The starting design was a 70-residue minibinder that laid two helices against a largely helical face of its target, the 50S ribosomal protein L7ae from Bacillota.

Target sequence: MKNRNSEAGKFYSYLGLAMRAGRVVSGEDAVESAARRGKVQLLIVAEDASENTRRKFSALARSYRIPEVISGKKELLGQAMGRAPRAVVGVTDRGFARMLSESVQGSVQENDEE

Starting binder: SEELRRKYSEYIEIYEELFERKEAFLEIVRRNPGDKGITERARAQAEAIESKMDKVLKEIVELDEEIKAQ

In silico complex, binder last:
Amino acid sequence: MKNRNSEAGKFYSYLGLAMRAGRVVSGEDAVESAARRGKVQLLIVAEDASENTRRKFSALARSYRIPEVISGKKELLGQAMGRAPRAVVGVTDRGFARMLSESVQGSVQENDEE
Amino acid sequence: SEELRRKYSEYIEIYEELFERKEAFLEIVRRNPGDKGITERARAQAEAIESKMDKVLKEIVELDEEIKAQ
């Protein structure tokens, strides 16, 4: 039962949880607007996003000091959220942002306190 | 089971309510950048809510795993 697809499945499962909790915005315009208002805690850019999209949102992330991950396929990101394919997703909650980021990186355990 | 899914939905609603309360306090911070008294109190309230949200989030993840294992 050990395979890389089950870890990728956790990423999409956590994204669905975040969407159900109302803590996700998606689509380039919505994400850009939320980022400018300081609401985005993690920026997710699809692995198969266009070069223009990747450059635009990488610059946005740097400008607003938003952590960025490149993870997931547009179609699967959309499916996880019950939406059409999405190249860009913004997570607006710190807890979900942490959980999603960790599911991409595997386990980077730099705990301050427990 | 129906009981697990009901509890899962309840925790999702609780998480959403806590998030909205936290955001209300953070909005106070954003609207009052020069007032340290108000912003310190609002930040403290937001952090207390964040701590509760962390606990609820752990429960949501456990329930999701139980439902999937079913």
């Amino acid at each position: 039962m050990k395979n890389r697809n089950s870890e990728a499945g956790k990423f999409y499962s956590y994204l669905g949880l975040a969407m159900r909790a109302g803590r996700v915005v998606s689509g380039e315009d919505a994400v850009e607007s939320a980022a400018r208002r300081g609401k985005v805690q993690l920026l997710i850019v699809a692995e198969d996003a266009s070069e223009n999209t990747r450059r635009k949102f990488s610059a946005l992330a740097r400008s607003y000091r938003i952590p960025e991950v490149i993870s997931g396929k547009k179609e699967l990101l959309g499916q996880a959220m019950g939406r059409a394919p999405r190249a860009v997703v913004g997570v607006t909650d710190r807890g979900f942002a942490r959980m999603l980021s960790e599911s991409v990186q595997g386990s980077v355990q730099e705990n301050d306190e427990e | 089971s129906e009981e697990l899914r009901r509890k899962y939905s309840e925790y999702i609603e609780i998480y959403e309510e806590l998030f909205e309360r936290k955001e209300a306090f953070l909005e106070i911070v954003r609207r009052n950048p020069g007032d340290k008294g108000i912003t310190e109190r609002a930040r403290a309230q937001a952090e207390a809510i964040e701590s509760k949200m962390d606990k609820v989030l752990k429960e949501i993840v456990e329930l999701d795993e139980e439902i999937k294992a079913q």

On the binder's first helix, Y8 rested against target L17, while Y15 met target D93 and F96. On the second, L57, I60 and V61 covered a hydrophobic patch that included target L17, F96 and M99, and acidic side chains paired with target R94 and R98.

Each step made one mutation in the incumbent, the best design up to that point. All structures and effects on binding described here were predicted by computer, and none was measured.

## Step 1: F19Y

Binder F19, on the first helix, lay against target R23, T92 and D93. The F19Y variant was predicted to bind about equally, and the incumbent stayed. Tyrosine kept only the R23 contact, so its added hydroxyl apparently brought no net benefit.

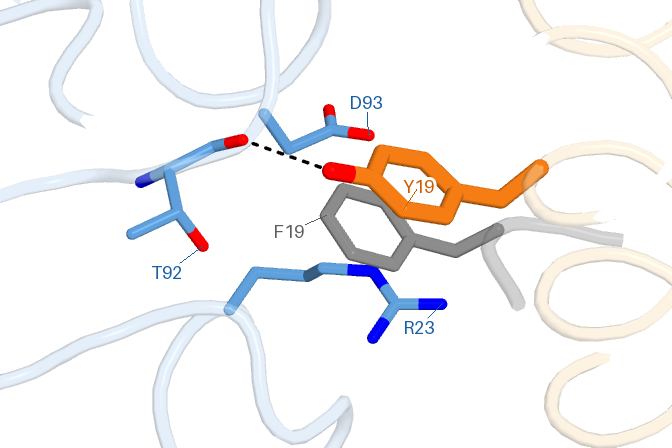
F19Y beside target R23, T92 and D93, with the old side chain gray, the new one orange and target residues blue. Only one of the repeated predictions is pictured each time, with dashes for its possible hydrogen bonds; only those that persist from model to model count as bonds in the text.

## Step 2: E47G

On the second helix, binder E47 formed a salt bridge with target R94. Consider E47G, which tended to leave modelled binding alone and was not kept. Glycine made no lasting contact, but the bridge seemed dispensable, perhaps because binder E50 also paired with that arginine.

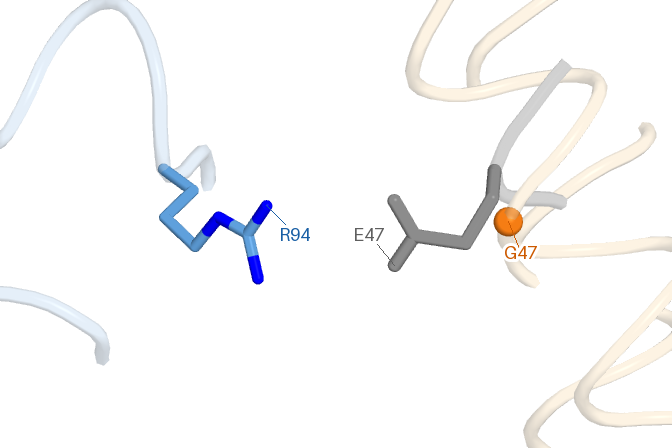
E47G shown with target R94.

## Step 3: L57I

Binder L57, on the second helix, nestled against target G95, F96 and M99. For L57I, the model expected binding to fall, so leucine stayed. The variant could not be placed reliably on the target. Isoleucine is similarly greasy but branches closer to the backbone, which suggests that shape mattered here.

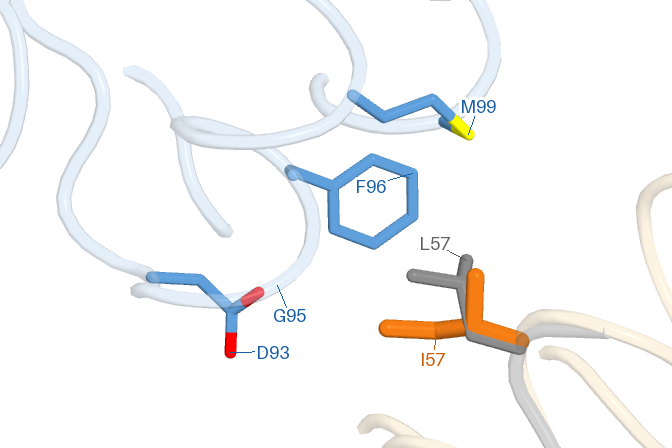
L57I overlaid on the incumbent's pose, with target D93, G95, F96 and M99.

## Step 4: F19R

Arginine replaced the binder phenylalanine that touched target R23, T92 and D93. In silico, F19R raised affinity, and the variant became the incumbent. The new arginine sat near target R23, normally an unfavorable pairing, and binder E50 eased away from target R94. However, binder E16 gained a salt bridge to target R23, which may have outweighed those costs.

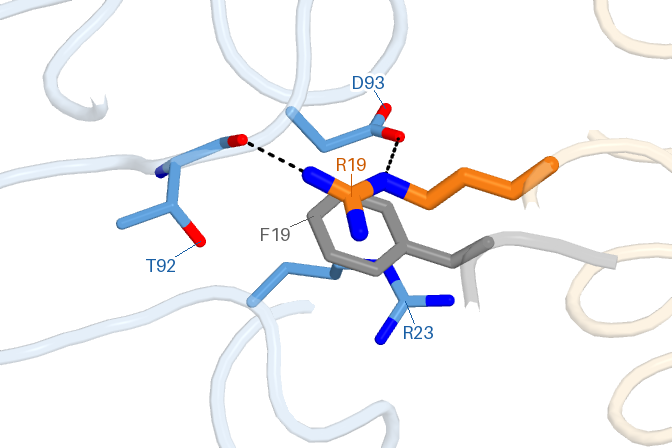
F19R beside target R23, T92 and D93.

## Step 5: E16K

This mutation reversed the charge of binder E16, the first-helix partner of target R23. Introducing E16K was predicted to lower binding sharply, and it was dropped. No dependable bound arrangement emerged, plausibly because an attraction had become a repulsion in a spot already crowded with positive charge.

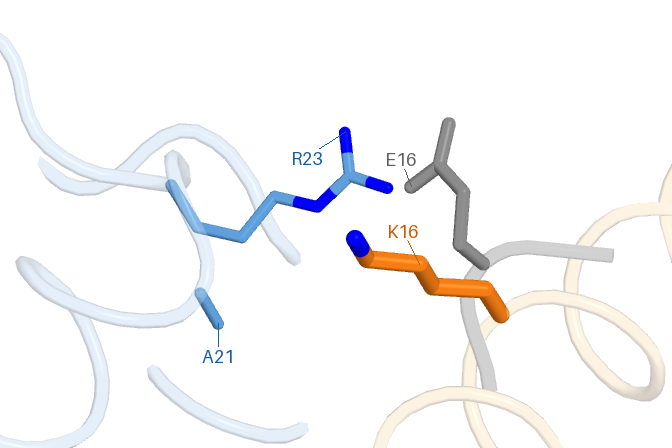
E16K shown with target A21 and R23.

## Step 6: E50S

In the incumbent, E50 on the second helix only brushed target R94 and R98. The E50S variant was computed to bind worse and was set aside. Serine made no consistent contact. Even without a tight pairing, glutamate may have supplied useful negative charge near those arginines.

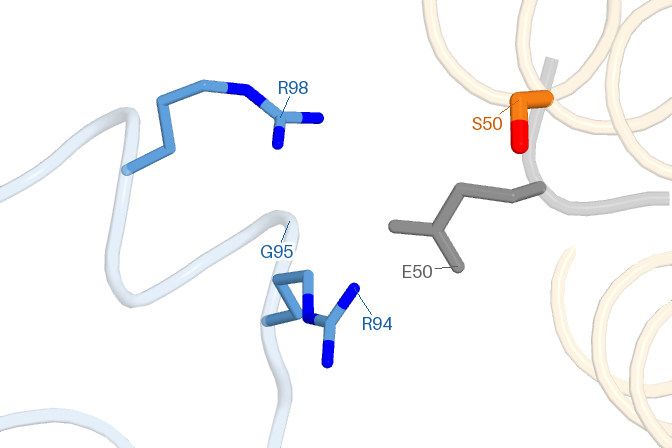
E50S beside target R94, G95 and R98.

## Step 7: Y8R

Binder Y8, on the first helix, leaned on target L17. Consider Y8R, which tended to worsen predicted binding greatly and was discarded. The model could not settle on how the variant sat. Arginine likely made a poor neighbor for the leucine, and it may also have repelled target R20.

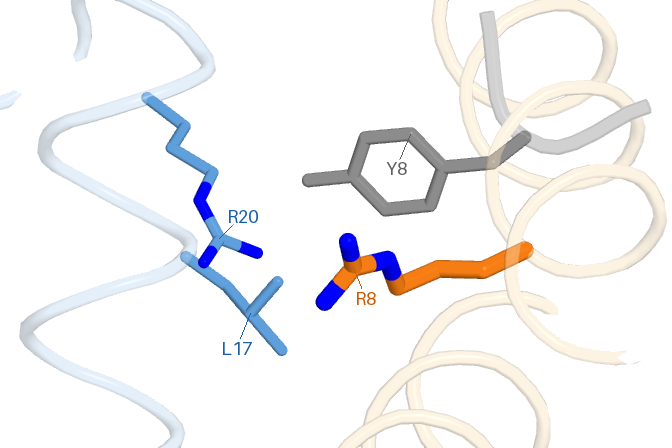
Y8R shown with target L17 and R20.

## Step 8: Y8K

Lysine was next to replace the binder tyrosine against target L17. For Y8K, the model expected binding to fall steeply, leaving the incumbent in place. Again the binding mode was uncertain. Similar results from differently shaped basic residues pointed to positive charge as the likely problem.

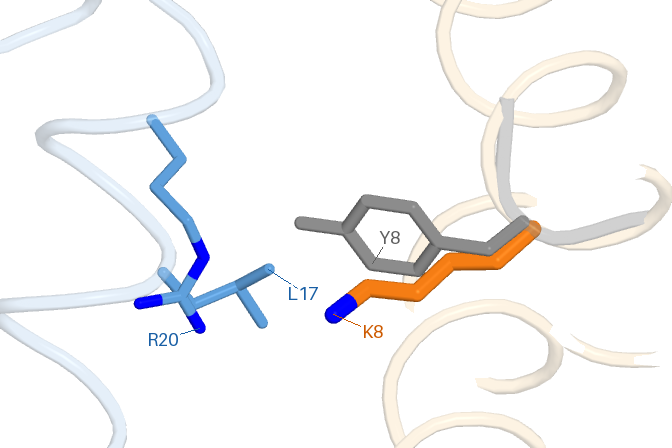
Y8K overlaid on the incumbent's pose, with target L17 and R20.

## Step 9: I60V

Binder I60 reached target L17 from the second helix, and valine shortened it by one carbon. In silico, I60V lowered affinity, so isoleucine stayed. Valine still touched the leucine, but binder Y15 lost its contact with target F96. The smaller side chain may have altered how the helices were seated.

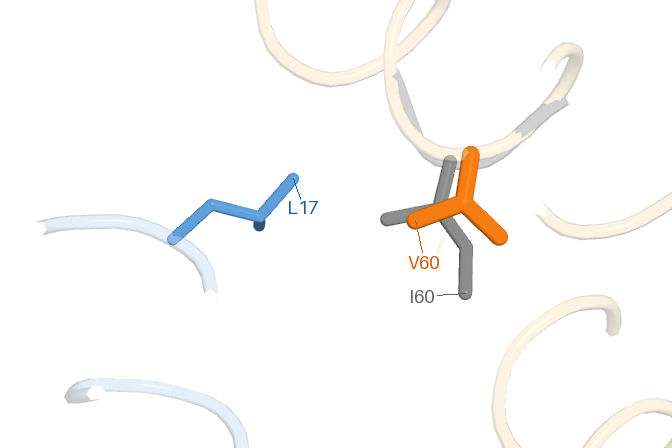
I60V beside target L17.

## Step 10: R5I

Binder R5, early in the first helix, had no stable contact with the target. Introducing R5I was predicted to lower binding, and it was not kept. Isoleucine found no partner either, while binder D64 slipped away from target L17. The local contacts did not explain this result.

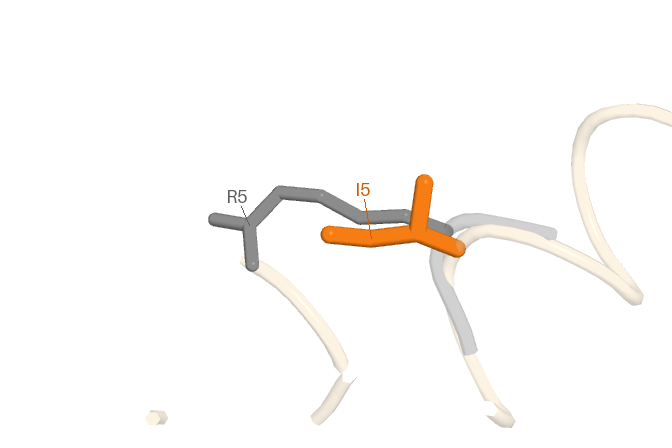
R5I, with no target residue close enough to be drawn.

## Step 11: D64A

Late in the second helix, binder D64 lay against target L17 and formed a salt bridge with target R20. The D64A variant was expected to bind far worse, so aspartate remained. The model found no convincing placement for it. Alanine removed both charge and reach, which probably loosened this end of the interface.

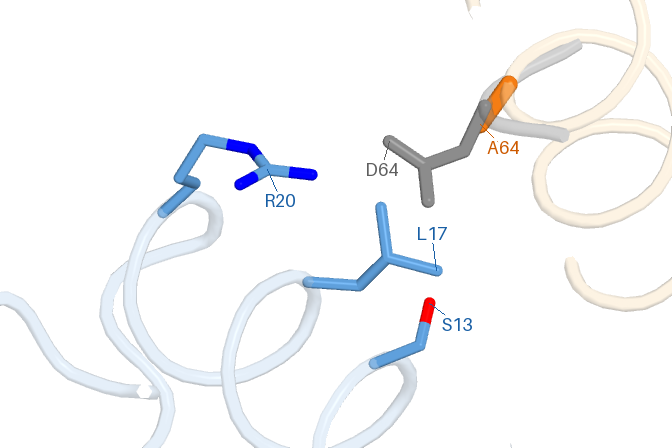
D64A shown with target S13, L17 and R20.

## Step 12: E16W

Tryptophan took the place of the binder glutamate paired with target R23. In the predictions, E16W tended to worsen binding severely, and it was dropped. Its position on the target was unresolved. Bulk may have contributed, but the simplest reading was that tryptophan and lysine both sacrificed an important salt bridge.

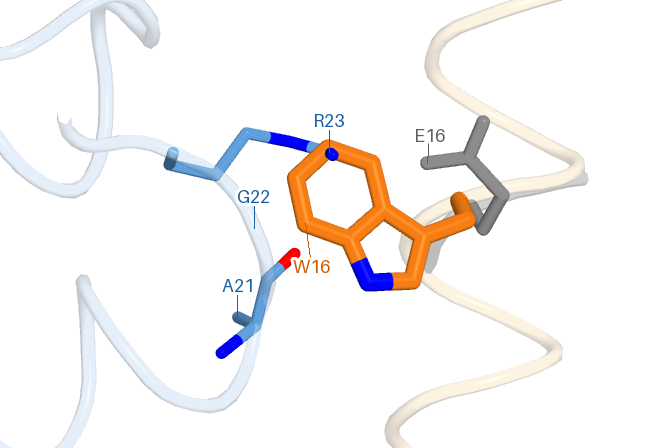
E16W overlaid on the incumbent's pose, with target A21, G22 and R23.

## Step 13: D54A

Binder D54, on the second helix, formed a salt bridge with target R98. For D54A, the model expected binding to fall, and the incumbent stood. Alanine had no regular contact with the target, so the missing charge pair was the likely cost.

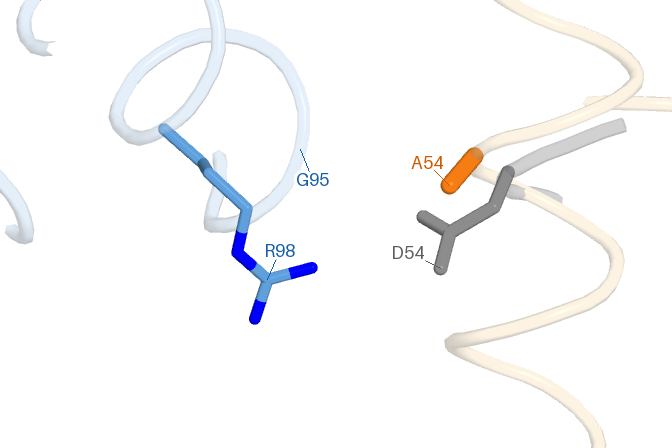
D54A beside target G95 and R98.

## Step 14: Y8I

Here the binder tyrosine resting on target L17 gave way to a smaller, aliphatic residue. In silico, Y8I raised affinity, and it joined F19R in the incumbent.

Isoleucine only grazed target L17 and R20, but much changed around it. Binder S9 gained a hydrogen bond to target R20, binder I12 met target A21, and binder D64 traded its bridge to target R20 for a hydrogen bond to target S13. Binder K68 also no longer sat near the like charge of target R20. A compact, uncharged side chain may have let its neighbors settle in without the penalty of arginine or lysine.

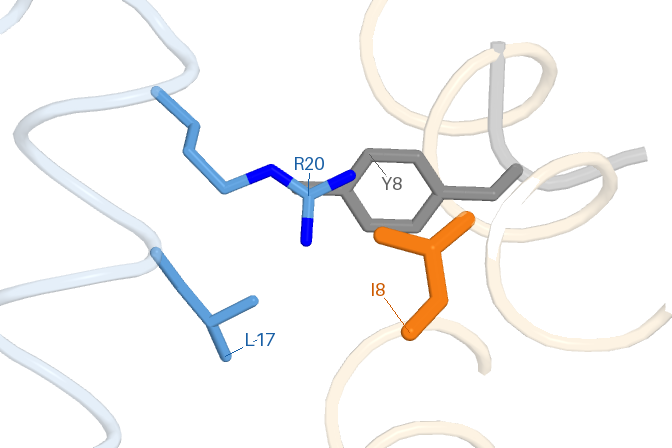
Y8I shown with target L17 and R20.

## Step 15: R19T

By now binder R19 lay against target R23 despite their shared charge, touched target D93 and formed a salt bridge with it, and hydrogen-bonded to the backbone of target T92. Introducing R19T was predicted to lower binding, so arginine stayed. Threonine merely skimmed target R23 and was probably too short to reach the other partners.

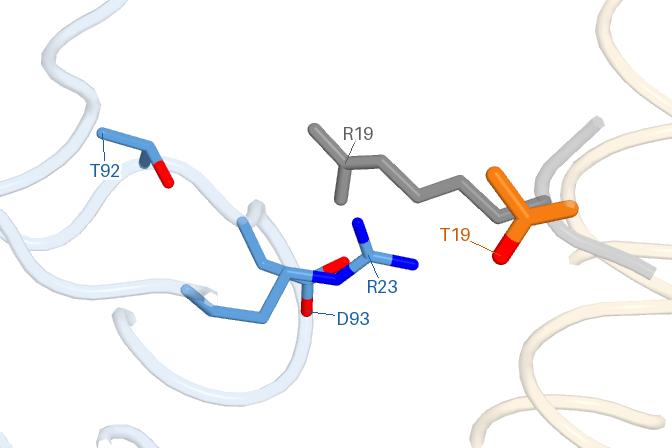
R19T beside target R23, T92 and D93.

## Step 16: R5E

Binder R5 now made glancing contact with target R20, and glutamate reversed its charge. The R5E variant was predicted to bind better and became the incumbent. Binder E5 formed a salt bridge with target R20, and binder I8 settled against the same arginine, although binder R19 lost its hydrogen bond to target T92. Since isoleucine had fared worse here in an earlier incumbent, the gain likely came from adding an acid more than from removing a base.

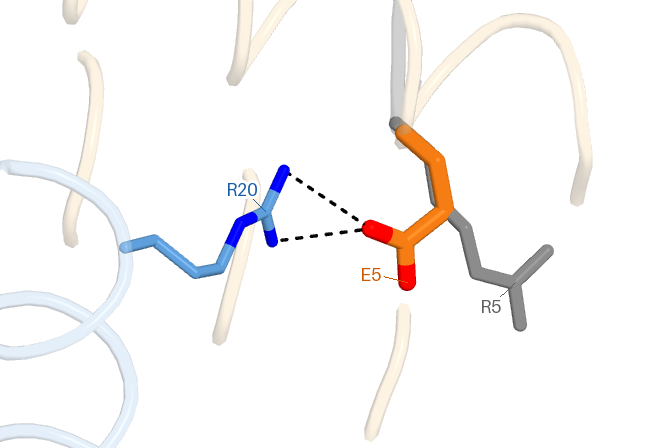
R5E shown with target R20.

## The resulting design

The best design carried R5E, Y8I and F19R. It was predicted to bind far better than the start, with a confidently modelled interface.

Final binder: SEELERKISEYIEIYEELRERKEAFLEIVRRNPGDKGITERARAQAEAIESKMDKVLKEIVELDEEIKAQ

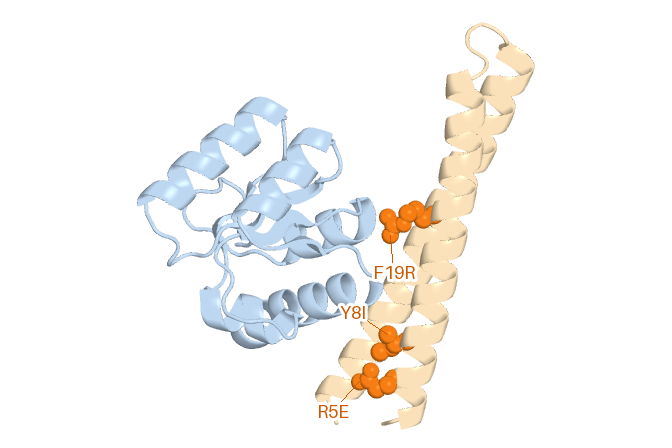
The whole final complex, with the target pale blue, the binder pale orange and side chains that differ from the start as orange spheres.

## What this target wants

The predictions favored a closely fitted hydrophobic center. That meant leucine at binder position 57 against target G95, F96 and M99, and isoleucine at binder position 60 against target L17; even conservative swaps at these sites cost predicted affinity. Binder I12, Y15 and V61 added further contact, though none was varied.

Around that center, the model favored acids facing the target's arginines: binder E5 for target R20, binder E16 for target R23, binder E50 for target R94 and binder D54 for target R98. Binder D64 finished beside target S13 and L17. Among the acids replaced, binder E16 and D64 mattered most, while E47 was dispensable.

At binder position 8, the predictions preferred compact, nonpolar isoleucine, and at position 19 a long arginine over an aromatic ring or a short threonine. They argued most strongly against positive charge at binder positions 8 and 16, tryptophan at 16, and trimming 64 to alanine.